# Minibinder design against an ankyrin repeat/KH domain protein

The target is the ankyrin repeat/KH domain protein (DUF1442) from Mesangiospermae.

Target sequence: MKLVWSPETASDAYIDTVKSCKSDKESGVAEFLSATAAGWNARLIVETWSRGDPITTSVGLAVAATHTGGRHVCIVPDEQSKLEYVLAMRGFVTTEVVVVGESVENTMEEFPGVDFLVVDSKRREFVRTLRFAKLSNKGAVLVCKNAMHRAISGFKWHDVLKRGTRVVRSVFLPVGSGLDIVHVGATGRGDSRNLRSRWIRHVDHLSGEEHLFRR

Starting binder sequence: MSILEEVLEYGKNWEINKYFLYAVAYAMAFAGSENGEKALYYLERADRTGSKEDYEKAKEYLRKVAKEL

Modelled complex:
Amino acid sequence: MKLVWSPETASDAYIDTVKSCKSDKESGVAEFLSATAAGWNARLIVETWSRGDPITTSVGLAVAATHTGGRHVCIVPDEQSKLEYVLAMRGFVTTEVVVVGESVENTMEEFPGVDFLVVDSKRREFVRTLRFAKLSNKGAVLVCKNAMHRAISGFKWHDVLKRGTRVVRSVFLPVGSGLDIVHVGATGRGDSRNLRSRWIRHVDHLSGEEHLFRR
Amino acid sequence: MSILEEVLEYGKNWEINKYFLYAVAYAMAFAGSENGEKALYYLERADRTGSKEDYEKAKEYLRKVAKEL
């Protein structure tokens, strides 16, 4: 299947994010992620945020959601983080803010169909968020921020994602303190018998990663 | 003229535009575009070194990408 990406929607989100954010040490992360999420028409954008985190990525993702007509959800670890997030996001488009309850798994059950997920690699819980996310059956984009400073050693997407999750492609971009990005392919469980897959599976023998190509 | 071509021809500030160009190059590299891959390579090198020459090379590949879109 040929990737459908809207440069117009990406450009609009990019411009709005630049206007809404000031530069910081992670310059470009908010702008890049906003343009990327909007360009791929993300309909359910989920992020994690903790007290003390910069807010600029959150602003960029909220902007993207307005351009796609989708939802932006922020998962926080406690009520104090919720209060700080809500205050920092004052004056921006409304974001759904949810405190993690008894477990990340239970919290992620509330948000099926995630197609764009952003987590912070500096927080140990990022692994559980990736594992228990309820991804869209049409595919998803998952992003680890701060990938140069991971809280765990030996991170590999294959080890973190649920068994049977198809990694289409992963890439590391030197934006901010590193963005590790994976594209998860559509599942076959929702296939119409009349739809033809336009993808050819390819396994990169150097990395072991699977690639889907349009035929 | 596509929006990408407009940004390439009428963009006023390299530092404002580069993250949008990263998003385009990344999306097209993901789709298997050789021009997207080369654009991404020269964008990274231009960003790391400050090279205007590499930025112009990246833009050349992105103009080819625009024809693929």

All structures here, and every gain, loss or tie in binding, are computed rather than measured.

## Helix 2 and its neighbours on helix 3

With Asn17Phe in place, the binder is predicted to bind the target better. Asn17, on binder helix 2, only grazes the target's Tyr14, whereas phenylalanine packs against it, probably burying more of its ring. The binder also shifts: its Tyr19 and Phe20 gain backbone hydrogen bonds to target Tyr14, and its Tyr26 meets target Thr36. This variant becomes the working design.

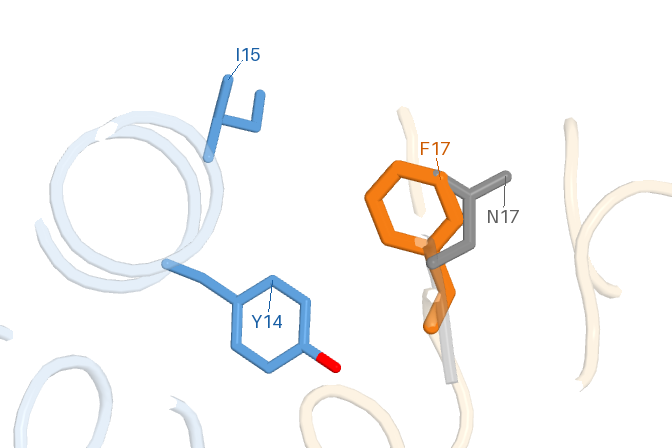
Asn17Phe beside target Tyr14 and Ile15, with the old side chain gray, the new one orange and target residues blue. The close-ups each come from a single predicted structure, whose polar contacts are dashed; the discussion ignores those that don't recur across predictions.

Introducing Phe30Leu/Glu44Tyr leaves predicted affinity about the same. On helix 2, Leu30 keeps phenylalanine's contacts with target Trp40, Arg169 and His183 but loses Val168. On helix 3, Tyr44 stays against target Pro174 and adds packing and a hydrogen bond with target His211. The swaps may each be neutral or may cancel, and neither is kept.

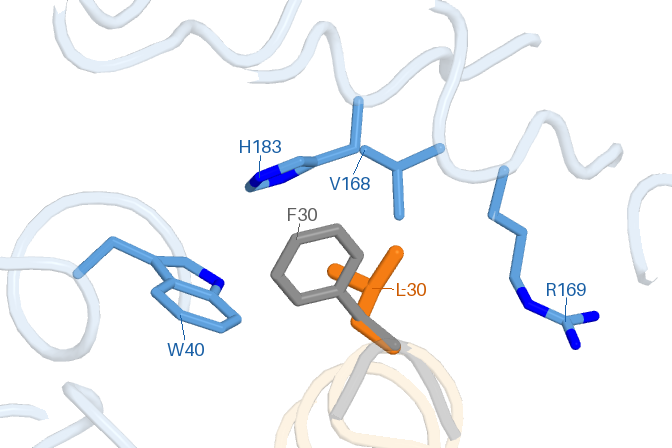
Phe30Leu with target Trp40, Val168, Arg169 and His183.

For Tyr19Ile/Ala23Leu, predicted affinity is sharply down. Binder Ile19 still touches target Gly28 and Val175 but loses tyrosine's packing and backbone hydrogen bond with target Tyr14. A turn along the helix, Leu23 reaches target Trp5 and Ala35 as well as Phe32, which alanine already met. The binder shifts, taking its Phe17 off target Tyr14 and its Tyr22 off target Phe32. The missing ring, the added bulk or both could be responsible, and the working design stands.

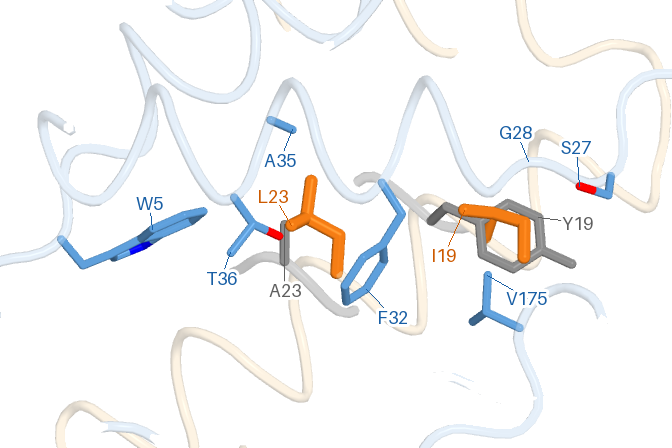
Tyr19Ile/Ala23Leu among target Trp5, Gly28, Phe32, Ala35 and Val175.

With Tyr19Val alone, the binder is expected to bind far worse, and it can no longer be placed reliably on the target. A short, branched valine probably cannot span target Tyr14, Gly28 and Val175 as tyrosine does, a limit isoleucine may share. Tyr19 stays.

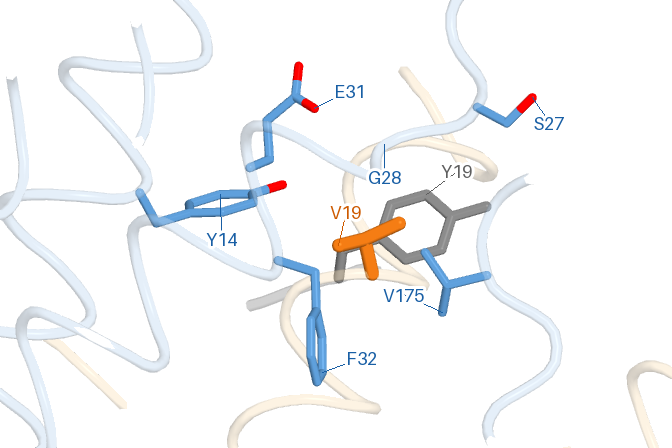
Tyr19Val with target Tyr14, Ser27, Gly28, Phe32 and Val175.

Introducing Ala23His/Ala27His/Phe30Met greatly decreases predicted affinity and leaves the binding mode uncertain. In the working design, Ala23 lies against target Phe32, Ala27 against target Trp5 and Trp40, and Phe30 against the target patch around Arg169. Larger, more polar histidines may not fit where the alanines sit, though their effect cannot be separated from that of methionine. The variant is set aside.

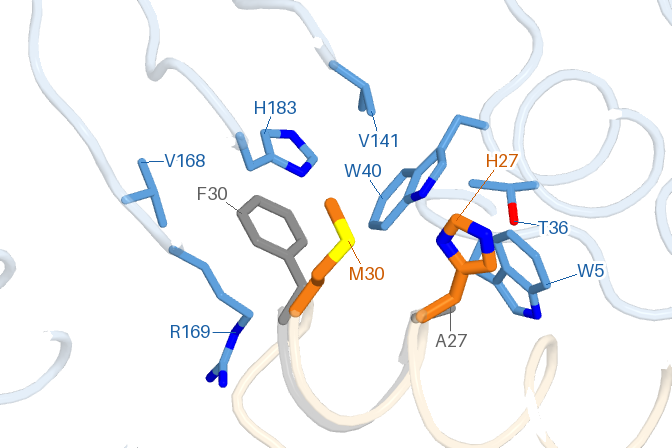
Phe30Met and Ala27His laid onto the earlier design's pose, near target Trp5, Trp40, Arg169 and His183.

Phe30Lys/Leu40Val sends predicted affinity far down. The binder adopts a different pose, in which Lys30 forms a salt bridge with target Asp12, away from the patch phenylalanine covered. On helix 3, Val40 loses leucine's contact with target Leu173. A positive charge plausibly sits poorly beside target Trp40 and Arg169, but the shorter valine may also contribute. Neither swap is retained.

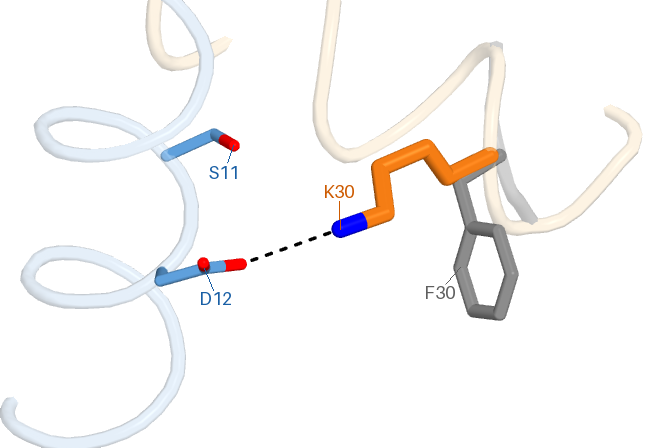
Phe30Lys with target Ser11 and Asp12, the old binder laid onto the new pose.

## Helix 3 at the target's Pro174 loop

With Val7Ile/Glu44Ile in place, modelled binding improves. Binder position 7, on helix 1, has no stable target contact before or after. Ile44 rests on target Pro174 as glutamate did, while binder Tyr41 loses its contact with target His205. A hydrocarbon side chain may suit the proline ring better than a charged one, but the contacts do not establish the cause. Both swaps join the working design.

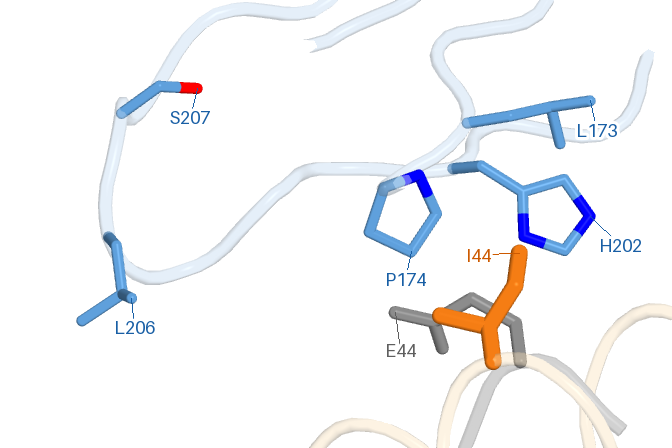
Glu44Ile with target Leu173, Pro174, His202, Leu206 and Ser207.

## The aromatic face of helix 2

Introducing Phe17Tyr/Phe30Arg lowers predicted affinity by a large margin. The binder docks differently: its residue 17 leaves target Tyr14 and Ile15 for Phe32 and Leu173, and its Arg30 abandons the target's Trp40 patch to pair with Asp12. Lysine made the same salt bridge, which suggests that a positive charge at position 30 encourages a poorer arrangement, although neither swap is tested alone. The working design is unchanged.

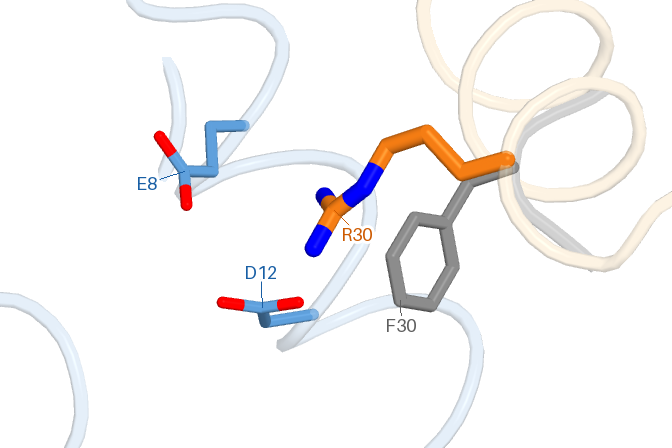
Phe30Arg with target Glu8 and Asp12, the old binder laid onto the new pose.

For Ile3Leu/Phe20Arg/Tyr22Leu, computed affinity falls steeply, and no dependable complex emerges. In the working design, Ile3 on helix 1 merely brushes target Ser11, but Phe20 covers target Ala10, Ser11 and Tyr14, and Tyr22 lies against target Phe32 and Val175. Removing both rings, and putting a charge in place of one, is the likelier source of the loss. These swaps are dropped.

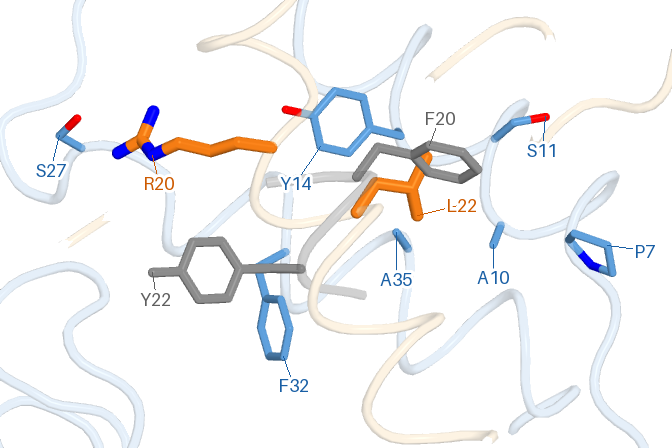
Phe20Arg/Tyr22Leu laid onto the earlier design's pose, near target Ala10, Ser11, Tyr14 and Phe32.

With Phe20Ala/Tyr26Met/Glu37Ser, the binder is predicted to bind much worse. Its Ala20 retains only target Tyr14 from phenylalanine's footprint. Met26 packs broadly, adding target Phe32 and Ile181, but lacks tyrosine's hydrogen bond to target His183. Position 37, on helix 3, makes no lasting contact in either design. As the binder shifts, its Phe17 packing and Tyr19 backbone hydrogen bond to target Tyr14 disappear, so a loosened hold there may explain the result. Nothing is carried forward.

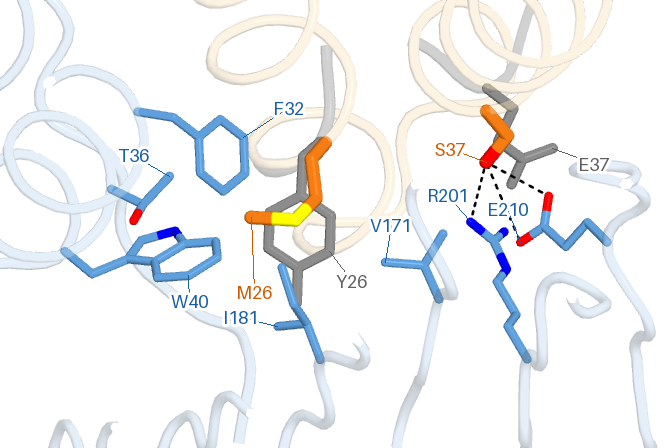
Tyr26Met/Glu37Ser with target Phe32, Thr36, Trp40, Val171 and Ile181.

## Around target Trp40 and Arg169

Introducing Ala29Met/Phe30Ala increases predicted affinity. Binder Ala29 hardly reaches target Arg169, while the long, flexible Met29 lies against both Arg169 and Val171 on a target strand. Ala30 gives up most of phenylalanine's packing, and binder Ala27 loses contact with target Trp40. A large residue at position 30 thus appears dispensable here, perhaps because methionine compensates. The pair enters the working design.

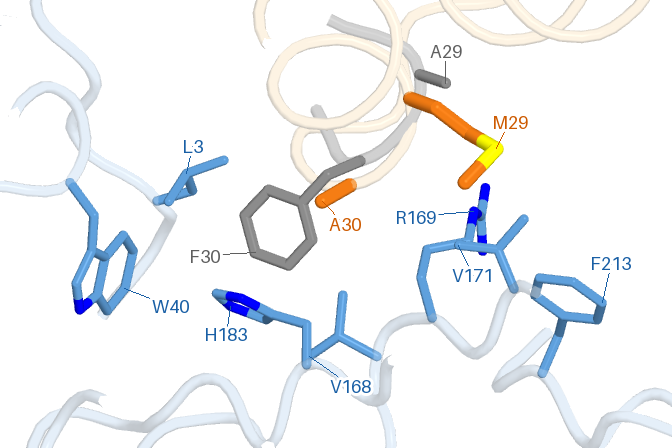
Ala29Met/Phe30Ala with target Trp40, Val168, Arg169, Val171 and His183.

For Tyr22Pro/Met29Leu/Leu69Phe, predicted affinity drops heavily, and the binder's placement becomes uncertain. The replaced residues all touch the target: Tyr22 at target Phe32 and Val175, Met29 at target Arg169 and Val171, and the terminal Leu69 at target Pro7. Proline is the main suspect, since it removes an aromatic surface and tends to break helices, but it is not tested separately. The working design stands.

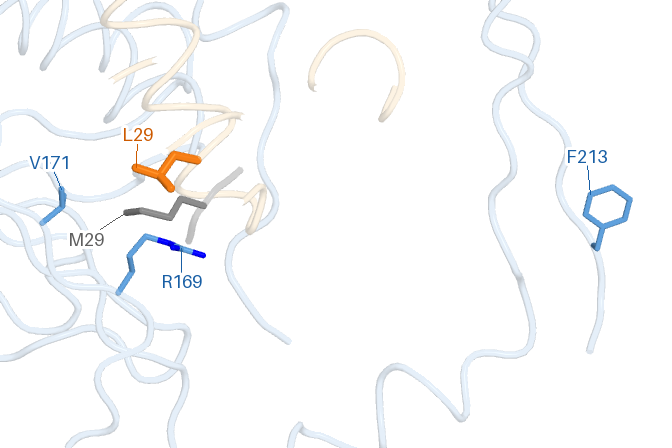
Met29Leu with target Arg169, Val171 and Phe213.

With Lys18Ala/Tyr22Phe/Ala27Asp in place, expected binding is far weaker. Binder position 18 only skims target Tyr14 either way, and Phe22 keeps target Phe32 while trading Val175 for Pro174. Where alanine simply touched target Trp5, Asp27 hydrogen-bonds to target Trp5, Thr36 and Trp40. Those bonds may not repay the cost of burying a charge among aromatic rings. The binder also shifts, pulling its Tyr26 from target Thr36 and its Met29 from target Val171. The variant is not kept.

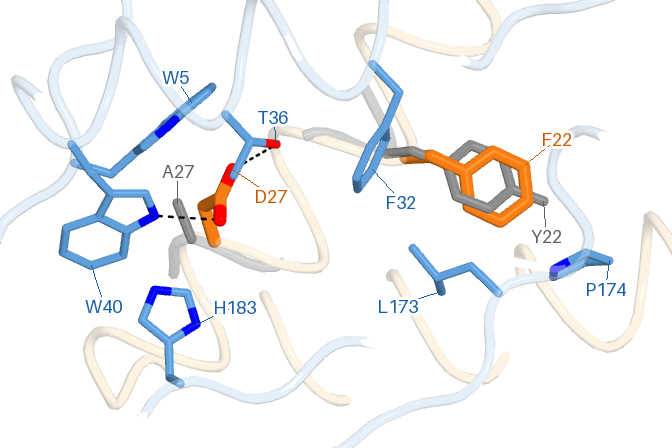
Tyr22Phe/Ala27Asp with target Trp5, Phe32, Thr36, Trp40 and Pro174.

Introducing Glu6Lys/Trp14Arg/Ala31Leu raises predicted affinity. Binder positions 6 and 14, on helices 1 and 2, have no persistent target contact before or after. Leu31 keeps alanine's contact with target Leu3 and extends to target Trp40. Binder Ala27 and Ala30 now also meet that tryptophan, and Phe17 picks up target Ile15. Fuller hydrophobic cover of the tryptophan is a reasonable explanation, though the charge changes may matter too. All three swaps join the working design.

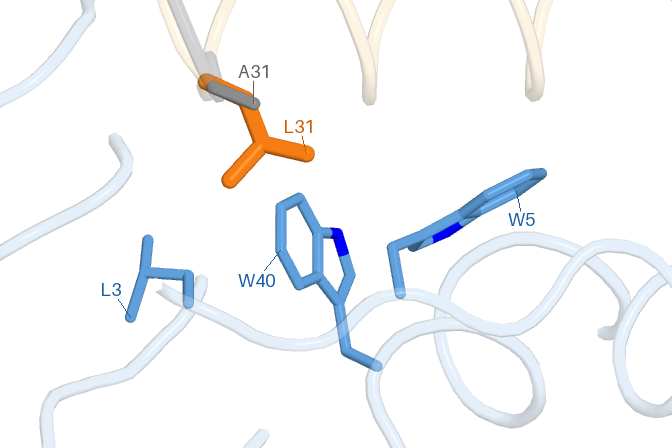
Ala31Leu with target Leu3, Trp5 and Trp40.

Gly32Leu takes predicted affinity far lower. Gly32, in the loop after binder helix 2, makes no regular target contact, and leucine only grazes target Val168 and Arg169. Binder Ala30 gains target His183 while Phe17 loses target Ile15. These small changes do not explain so large a loss; the loop may need a backbone shape that glycine adopts more easily. Gly32 stays.

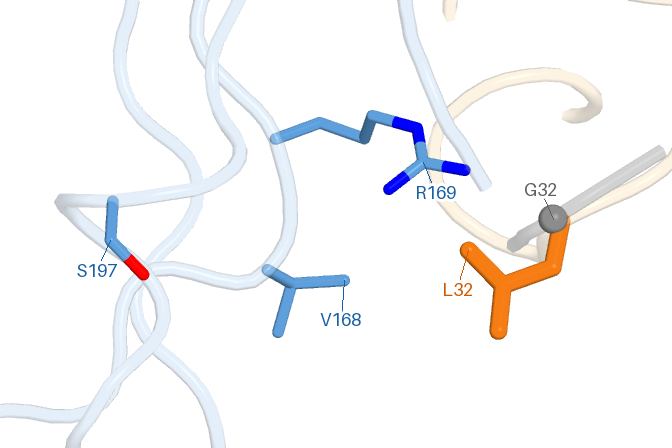
Gly32Leu with target Val168, Arg169 and Ser197.

## The whole interface

The best design carries Glu6Lys/Val7Ile/Trp14Arg/Asn17Phe/Ala29Met/Phe30Ala/Ala31Leu/Glu44Ile. It is predicted to bind far better than the starting binder, and its interface is modelled with confidence.

Final binder sequence: MSILEKILEYGKNREIFKYFLYAVAYAMMALGSENGEKALYYLIRADRTGSKEDYEKAKEYLRKVAKEL

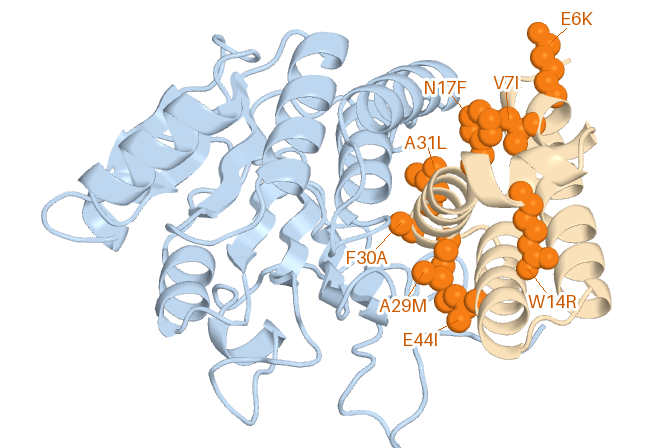
The final complex, with the target pale blue, the binder pale orange and side chains that differ from the start as orange spheres.

The predictions favor a largely hydrophobic interface carried by binder helix 2. They favor aromatic rings at binder positions 17, 19 and 20 around target Tyr14, and at 22 and 26 against target Phe32, with the clearest evidence for Phe17 and Tyr19. Alanine appears to suit binder positions 23 and 27, close against the target's own rings. Longer nonpolar side chains are favored at the edges, although each comes with other swaps: Met29 on target Arg169 and Val171, Leu31 on target Leu3 and Trp40, and Ile44 on target Pro174. Binder position 30 can be small when Met29 is present.

The predictions argue against trading the binder's Tyr19 for a short branched residue or its Gly32 for leucine. Less directly, from combined swaps, they discourage positive charge at binder position 30, loss of the ring at 20, bulk at 23, polar or charged residues at 27, and proline within helix 2.